Q: What is the target, and where is the site?

A: It is the pentacotripeptide-repeat region of a PRORP domain-containing protein from fabids. The site combines a helical face with a short strand and its flanking loops.

Q: These are the starting sequences.

Target: MVEASEMVSQFNRFKETGIKLDEACYNIVMNALCKLGEMDGAVALLIEMKGRRTIPDIVSYTTLIHGYCLEGKLNDALSLFHEMKMNGRKPDVVTYNVLVGGFSRNGVVQYNHLRLMYRG

Minibinder, 94 residues: SLEEINEEAAARLGVPAPFRYDEETGEIVLPVFPGNISVDLDEEDGEMTLIITIQPDGGEPVRLEIPVESEEQLDEIMENILDQLVEQLLEQQQ

This is the structural model for those sequences.
């Protein structure tokens, strides 16, 4: 198991060498930054991806959404959710689970009802 | 069946008939909070089942399995859940 801080250091060293970095590399480092509580840095990588024409994918957005949820920044998580849809990245069940879990843990003390459309 | 789900949930949550089915709207009404809600998708042999787990603070989890016929239906259900949670959060913040 590689420590999150070591992953960030290795990524920065690879960037200095001019090695082509794909979305998987960015996503790994984004996750590491989120685990370190460095959300500003993680979001900066999303912006860097776009600037280097590495297209953010579902994992890119879901990783950052999860990071914001863990910090209780639910409005920021929603903004990224809307951004991923606006950029043509269709949310999947993992994305929704991250958001639903984040809202239930951080934003809701009491619910009386949750209504589900069901055609049983 | 929904009645079996309601009986199991009532036993675990200590409340009578915690789930209701609204025959006019076709909706299941879930009264369970506070706690954690999670969603998961089980896809097997081309059949999709949405699994909704409600984990109350200090209680046994309650699990709903909803057969889903299309990705459009799945998206509709999941987005509706999120919209309701967001709406209730915003009301609490006012």
């Amino acid at each position: 198991m590689v420590e999150a801080s070591e992953m960030v250091s290795q990524f920065n060293r690879f960037k200095e060498t001019g090695i082509k970095l794909d979305e998987a590399c960015y996503n790994i480092v984004m996750n590491a930054l989120c685990k370190l509580g460095e959300m500003d840095g993680a979001v900066a990588l999303l912006i860097e991806m776009k600037g280097r024409r590495t297209i953010p994918d579902i994992v890119s957005y879901t990783t950052l959404i999860h990071g914001y949820c863990l910090e209780g920044k639910l409005n920021d998580a929603l903004s990224l959710f809307h951004e991923m849809k606006m950029n043509g990245r269709k949310p999947d069940v993992v994305t929704y689970n991250v958001l639903v879990g984040g809202f239930s843990r951080n934003g809701v003390v009491q619910y009386n009802h949750l209504r589900l459309m069901y055609r049983g | 069946s929904l009645e079996e789900i309601n009986e199991e949930a009532a036993a675990r949550l200590g409340v009578p008939a915690p789930f209701r089915y609204d025959e006019e709207t076709g909706e299941i009404v879930l009264p369970v909070f506070p706690g954690n809600i999670s969603v998961d998708l089980d896809e097997e042999d081309g059949e999709m089942t949405l699994i909704i787990t409600i984990q109350p603070d200090g209680g046994e989890p309650v699990r709903l399995e909803i057969p889903v016929e299309s990705e459009e239906q799945l998206d509709e259900i999941m987005e509706n859940i999120l919209d309701q949670l967001v709406e209730q959060l915003l009301e609490q913040q006012q």

How are replacements judged?

A: Each round compares a replacement in the binder with the current lead. All structures and effects on binding are computed predictions, not measurements.

Q: M78, in the binder's second helix, rests on target V93 and Y96. Does M78R make binding worse or better?

A: Much worse, most likely. No reliable pose emerges, probably because this hydrophobic patch cannot accommodate a charge.

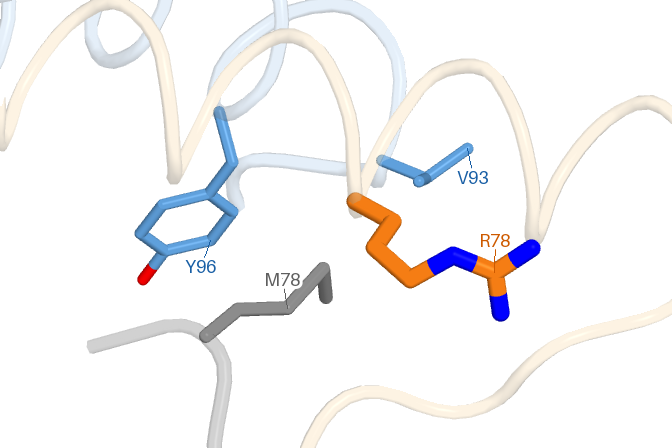
M78R overlaid on the earlier pose beside V93 and Y96, with the old side chain gray, the new one orange and target residues blue. Each close-up shows one of several predicted models, with close polar atoms joined by dashes; some don't hold up in repeat predictions, and the text doesn't count them.

Q: I37, in the third strand, contacts target V100 and hydrogen-bonds through its backbone to S104. Does I37R weaken or strengthen the grip?

A: It is predicted to weaken it. Arginine keeps that bond and adds one to the target's V109 backbone, but these apparently cannot make up for the lost V100 packing.

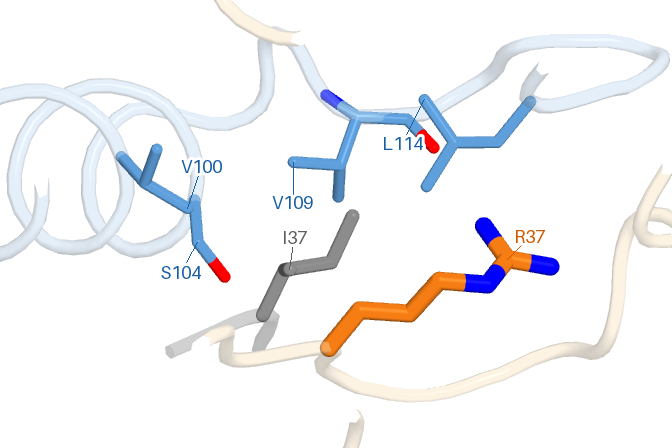
I37R with target V100, S104, V109 and L114.

Q: G26, in the second strand, pairs backbones with target Y118. Does G26V reduce the hold?

A: Yes, the modelled hold is reduced. Valine touches Y118 but pairs with target L116, which binder I28 no longer does. The added bulk may shift the strand pairing.

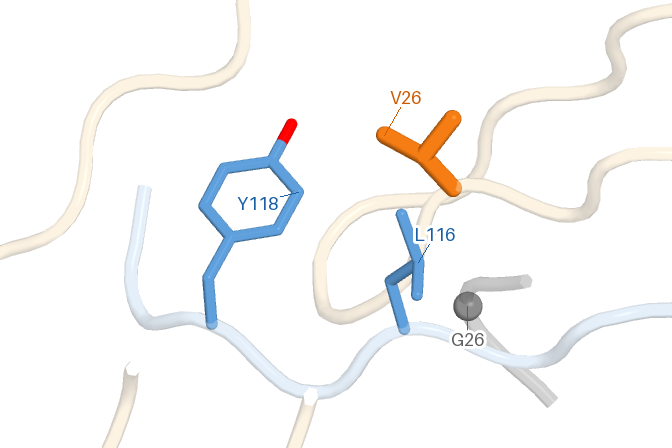
G26V near target L116 and Y118, with the old binder overlaid on the new pose.

Q: Neighbouring E27 lies along target R115, L116 and M117, forming a salt bridge with R115. What is expected of E27Y?

A: Probably diminished binding. Tyrosine keeps the packing, but R115 loses its bridges to both this position and binder D22. Lost charge, ring bulk or both could be responsible.

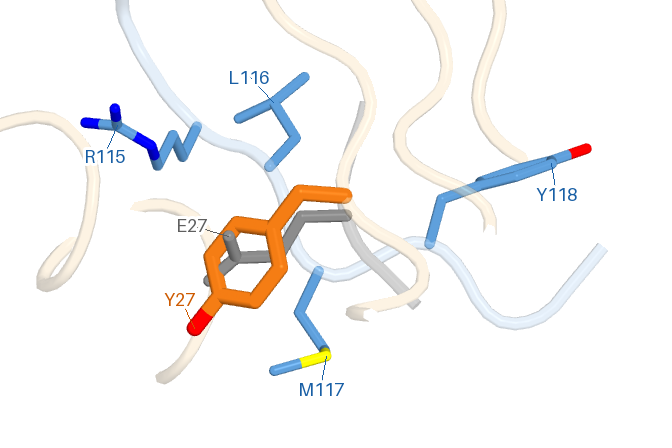
E27Y with target R115, L116, M117 and Y118.

Q: D22, in the first strand, also bridges to target R115. Is D22L expected to increase affinity?

A: No, a decrease is expected. Leucine finds no lasting partner, and binder V29 loses touch with R115. A greasy side chain may suit this charged neighbourhood poorly.

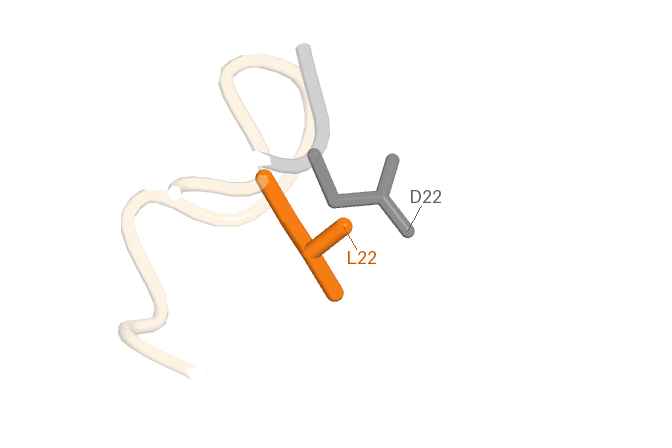
D22L, with the old binder overlaid on the new pose and no target residue close enough to draw.

Q: L85, in the second helix, sits against target V100, F103 and Y111. Is binding worse or better with L85I?

A: Worse, most likely. Isoleucine misses Y111, and binder L89 leaves target L74. Branching nearer the backbone seems to spoil the fit.

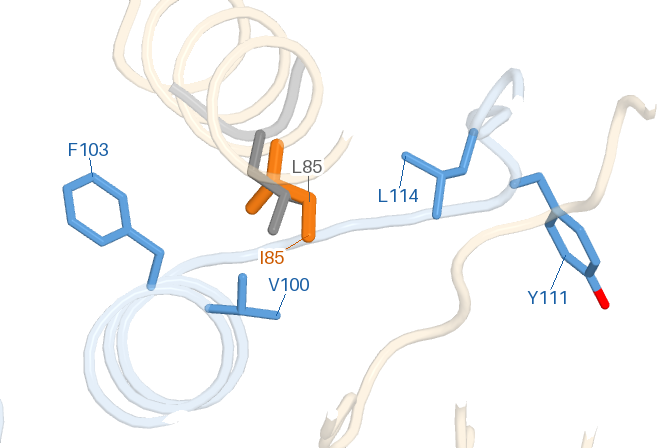
L85I with target V100, F103, Y111 and L114.

Q: L90, further along that helix, has no consistent target contact. Does L90R weaken or strengthen the grip?

A: It strengthens the predicted grip and joins the current lead. Arginine makes no lasting contact either, so the contacts leave the gain unexplained.

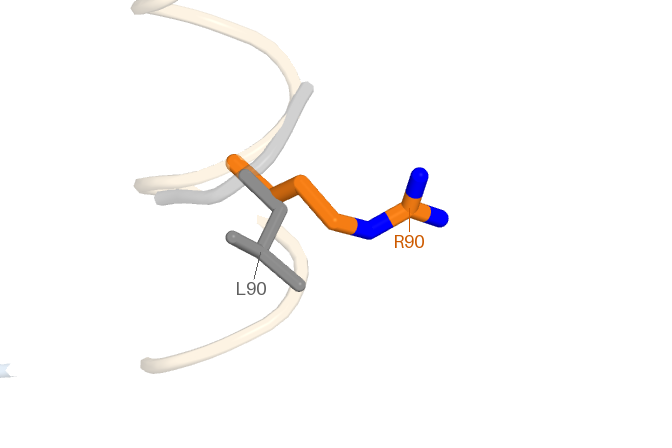
L90R, with no target residue close enough to draw.

Q: N80, on the same helix, only grazes target R115 and L116. Does N80Q reduce the hold?

A: No, the modelled hold becomes firmer, and Q80 is kept. It lies against target L116 and M117 and hydrogen-bonds to M117's backbone, so its extra methylene probably supplies the needed reach. New backbone bonds form with target Y118 and R119, although binder D22's salt bridge drops out.

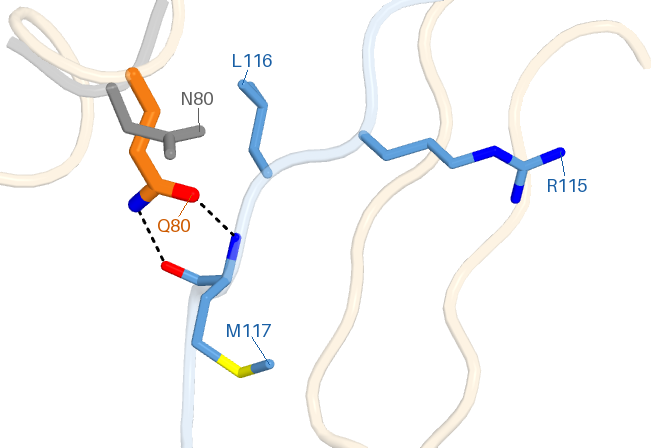
N80Q with target R115, L116 and M117.

Q: N36, in the third strand, touches and hydrogen-bonds to target R105. What is expected of N36L?

A: Probably improved binding, so L36 is carried forward. The bond goes but the packing stays, while contacts around binder P31 to P34 rearrange. Leucine may suit the hydrocarbon stem of the target's arginine.

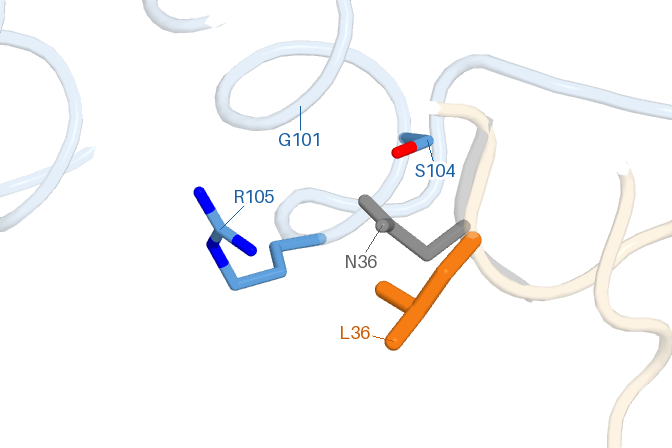
N36L with target G101, S104 and R105.

Q: V32, in the second strand, contacts target V109, N112 and L114 and pairs backbones with N112. Should V32G increase affinity?

A: No, a large decrease is expected. Glycine makes only a backbone bond to target H113, and binder P31, F33 and P34 lose contacts too. Valine likely both anchors and stiffens this segment.

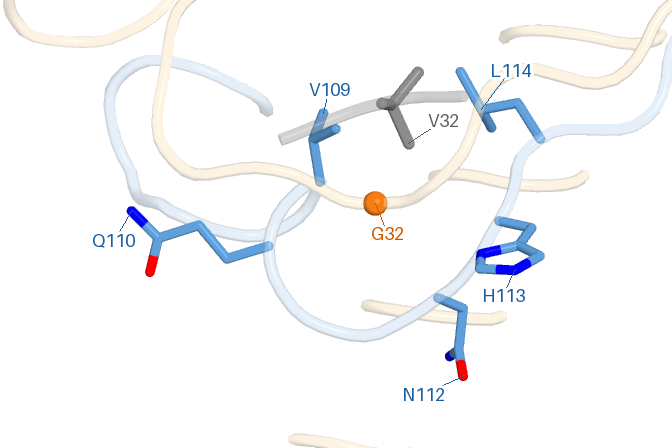
V32G with target V109, Q110, N112, H113 and L114.

Q: The new L36 leans on target R105. Is L36M worse or better?

A: Most likely neither, and leucine stays. Methionine also reaches target G101 and S104, but binder I37 stops packing against S104 and P31 leaves target H113, so the changes may cancel.

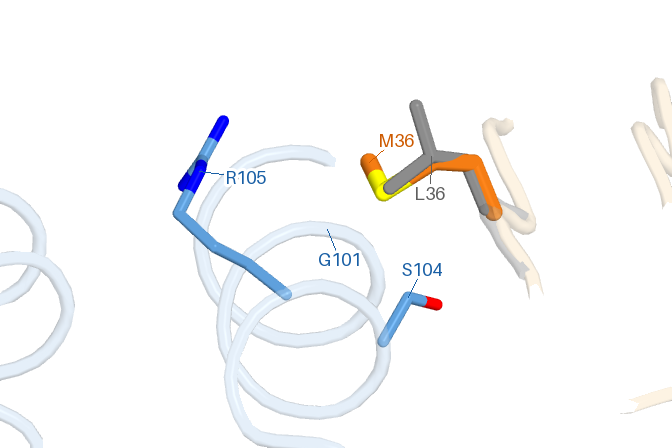
L36M with target G101, S104 and R105.

Q: E79, in the second helix, forms a salt bridge with target K85 and a hydrogen bond with Y96. Does E79S weaken or strengthen the grip?

A: Neither, the predicted grip is essentially unchanged. Serine keeps only the Y96 bond, suggesting the bridge adds little. The current lead retains glutamate.

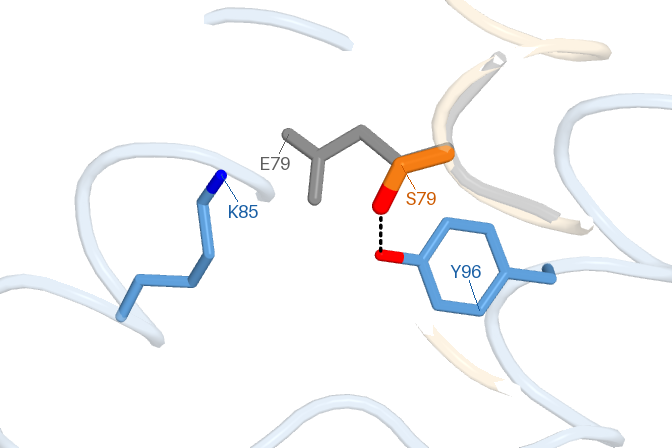
E79S with target K85 and Y96.

Q: In the current lead, D22 again bridges to target R115. Does D22N reduce the hold?

A: No, the modelled hold is unaffected, and aspartate stays. Asparagine loses the bridge, as leucine did in an earlier design, so a small polar side chain may matter more than the charge.

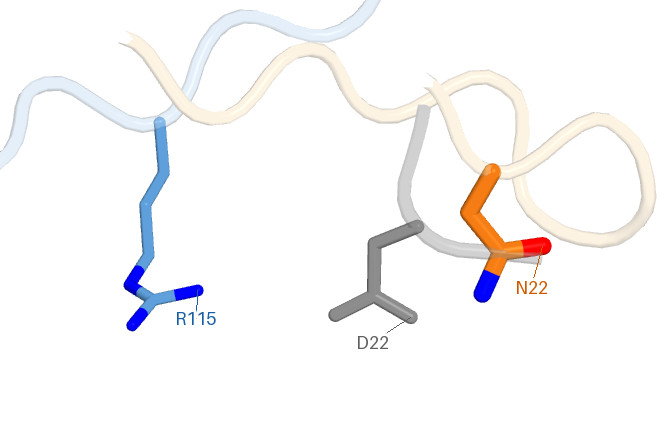
D22N with target R115.

Q: V86, in the second helix, nestles against target L78 and F103. What is expected of V86F?

A: Probably diminished binding. The ring touches L78 but loses F103, and binder M78 leaves target V93. It may be too large to let the helix settle.

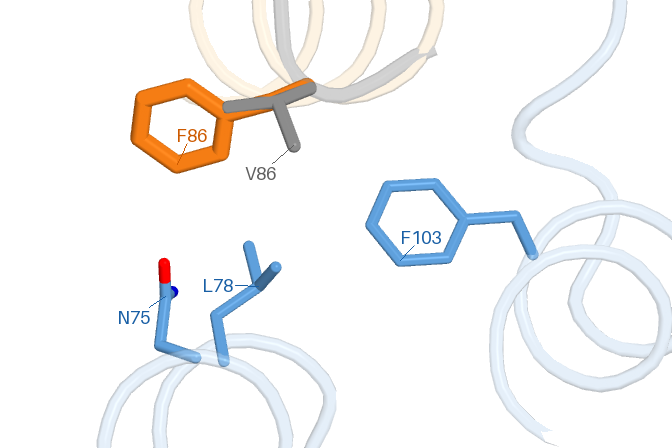
V86F with target N75, L78 and F103.

Q: E27 still bridges to target R115 and lies along L116 and M117. Should E27V increase affinity?

A: No change is expected, and glutamate stays. Valine touches R115 and M117 without the bridge, while binder E69 gains one to target R119. That may compensate, or tyrosine's earlier problem may have been bulk.

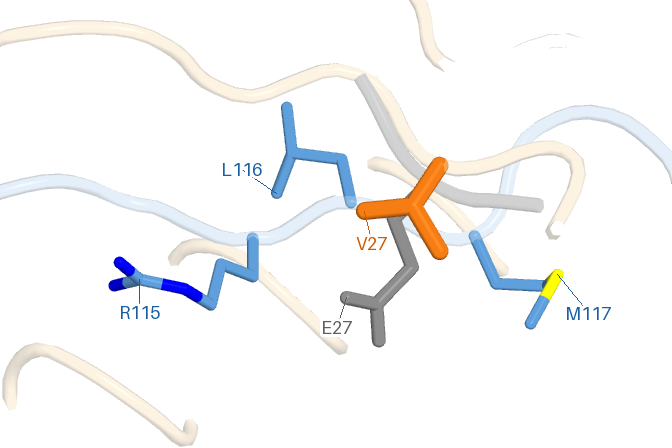
E27V with target R115, L116 and M117.

Q: Q80 contacts target L116 and M117 and bonds to the latter's backbone. Is Q80D worse or better?

A: Much worse, most likely. Aspartate merely brushes R115 and M117. It is short like the original asparagine, and also cannot donate a hydrogen bond, which plausibly explains the drop.

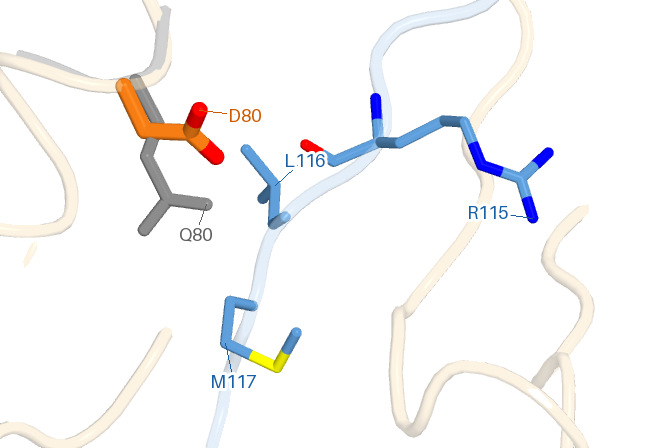
Q80D with target R115, L116 and M117.

Q: E23, in a binder loop, hardly reaches target R119. Does E23I weaken or strengthen the grip?

A: It is predicted to weaken it greatly. Isoleucine has no lasting partner, and binder E27, P31 and V32 each lose some packing. So faint an original contact does not explain this; the loop's shape may change.

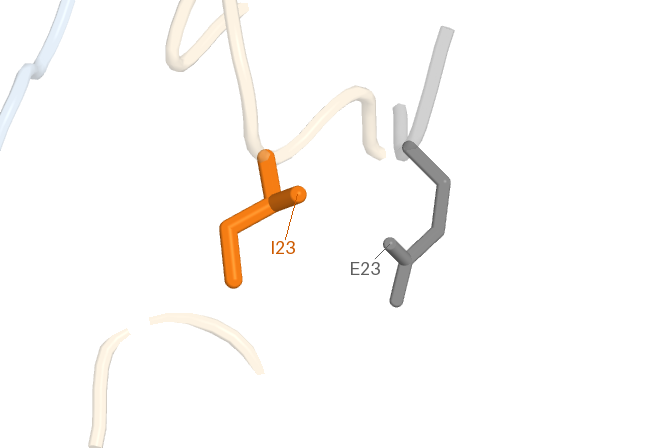
E23I, with the old binder overlaid on the new pose and no target residue close enough to draw.

Q: I81, in the second helix, fits against target V100, L114 and L116. Does I81Q reduce the hold?

A: Yes, the predicted hold falls sharply, with no dependable pose. A polar amide probably disrupts the hydrophobic cluster where the target's helix and strand meet.

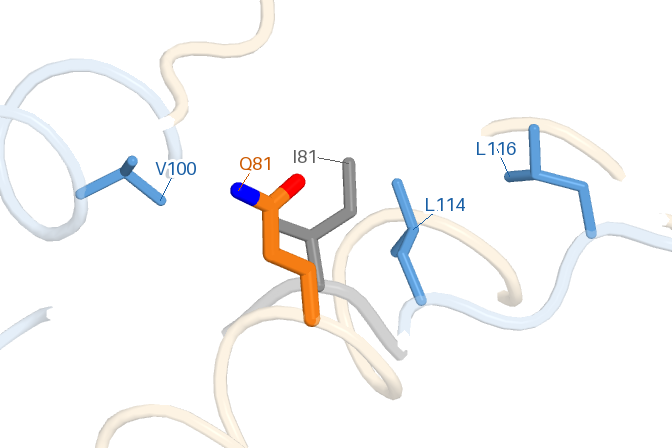
I81Q with target V100, L114 and L116.

Q: I77, a helical turn earlier, rests on target Y118. What is expected of I77M?

A: Probably unchanged binding, so isoleucine stays. Methionine keeps Y118 and adds target L116, suggesting that either hydrophobic side chain covers this spot adequately.

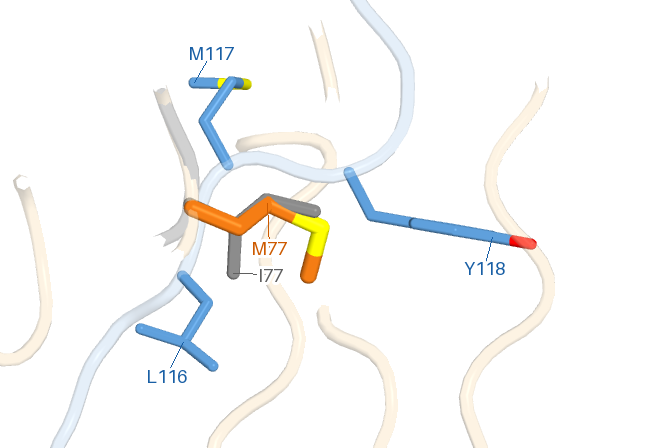
I77M with target L116, M117 and Y118.

Q: Which design comes out best overall?

A: The one carrying L90R, N80Q and N36L. It has a confidently modelled interface and is predicted to bind far better than the start.

Final sequence: SLEEINEEAAARLGVPAPFRYDEETGEIVLPVFPGLISVDLDEEDGEMTLIITIQPDGGEPVRLEIPVESEEQLDEIMEQILDQLVEQLREQQQ

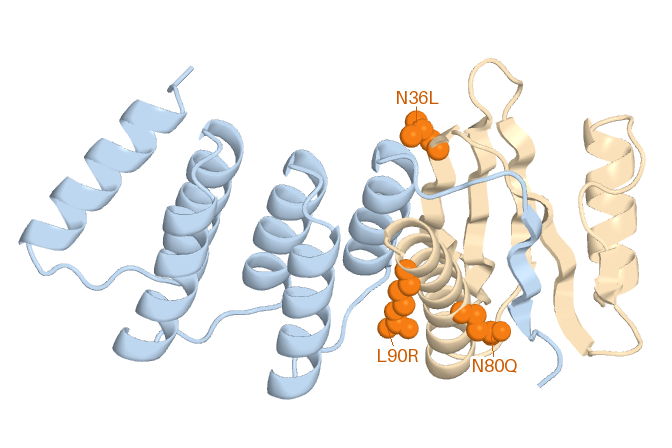
The final complex, with the target pale blue, the binder pale orange and side chains that differ from the start as orange spheres.

Q: What does this target want from a binder?

A: The predictions favor a strand paired with target N112 to L116, anchored by binder V32, beside well-fitted hydrophobic side chains. Binder M78 covers target V93 and Y96, I81 meets V100, L114 and L116, and I37, L85 and V86 cover the patch around V100 and F103.

At the edges, they favor glutamine at binder position 80 to reach the target's M117 backbone, leucine or methionine at 36 against target R105, and arginine over leucine at 90. Individual salt bridges from binder 22, 27 and 79 appear dispensable.

They argue against charged or polar side chains at binder 37, 78 and 81, aspartate at 80, rings at 27 and 86, and isoleucine at 85. They also disfavor glycine at 32, valine in place of G26, and hydrophobic replacements at 22 and 23.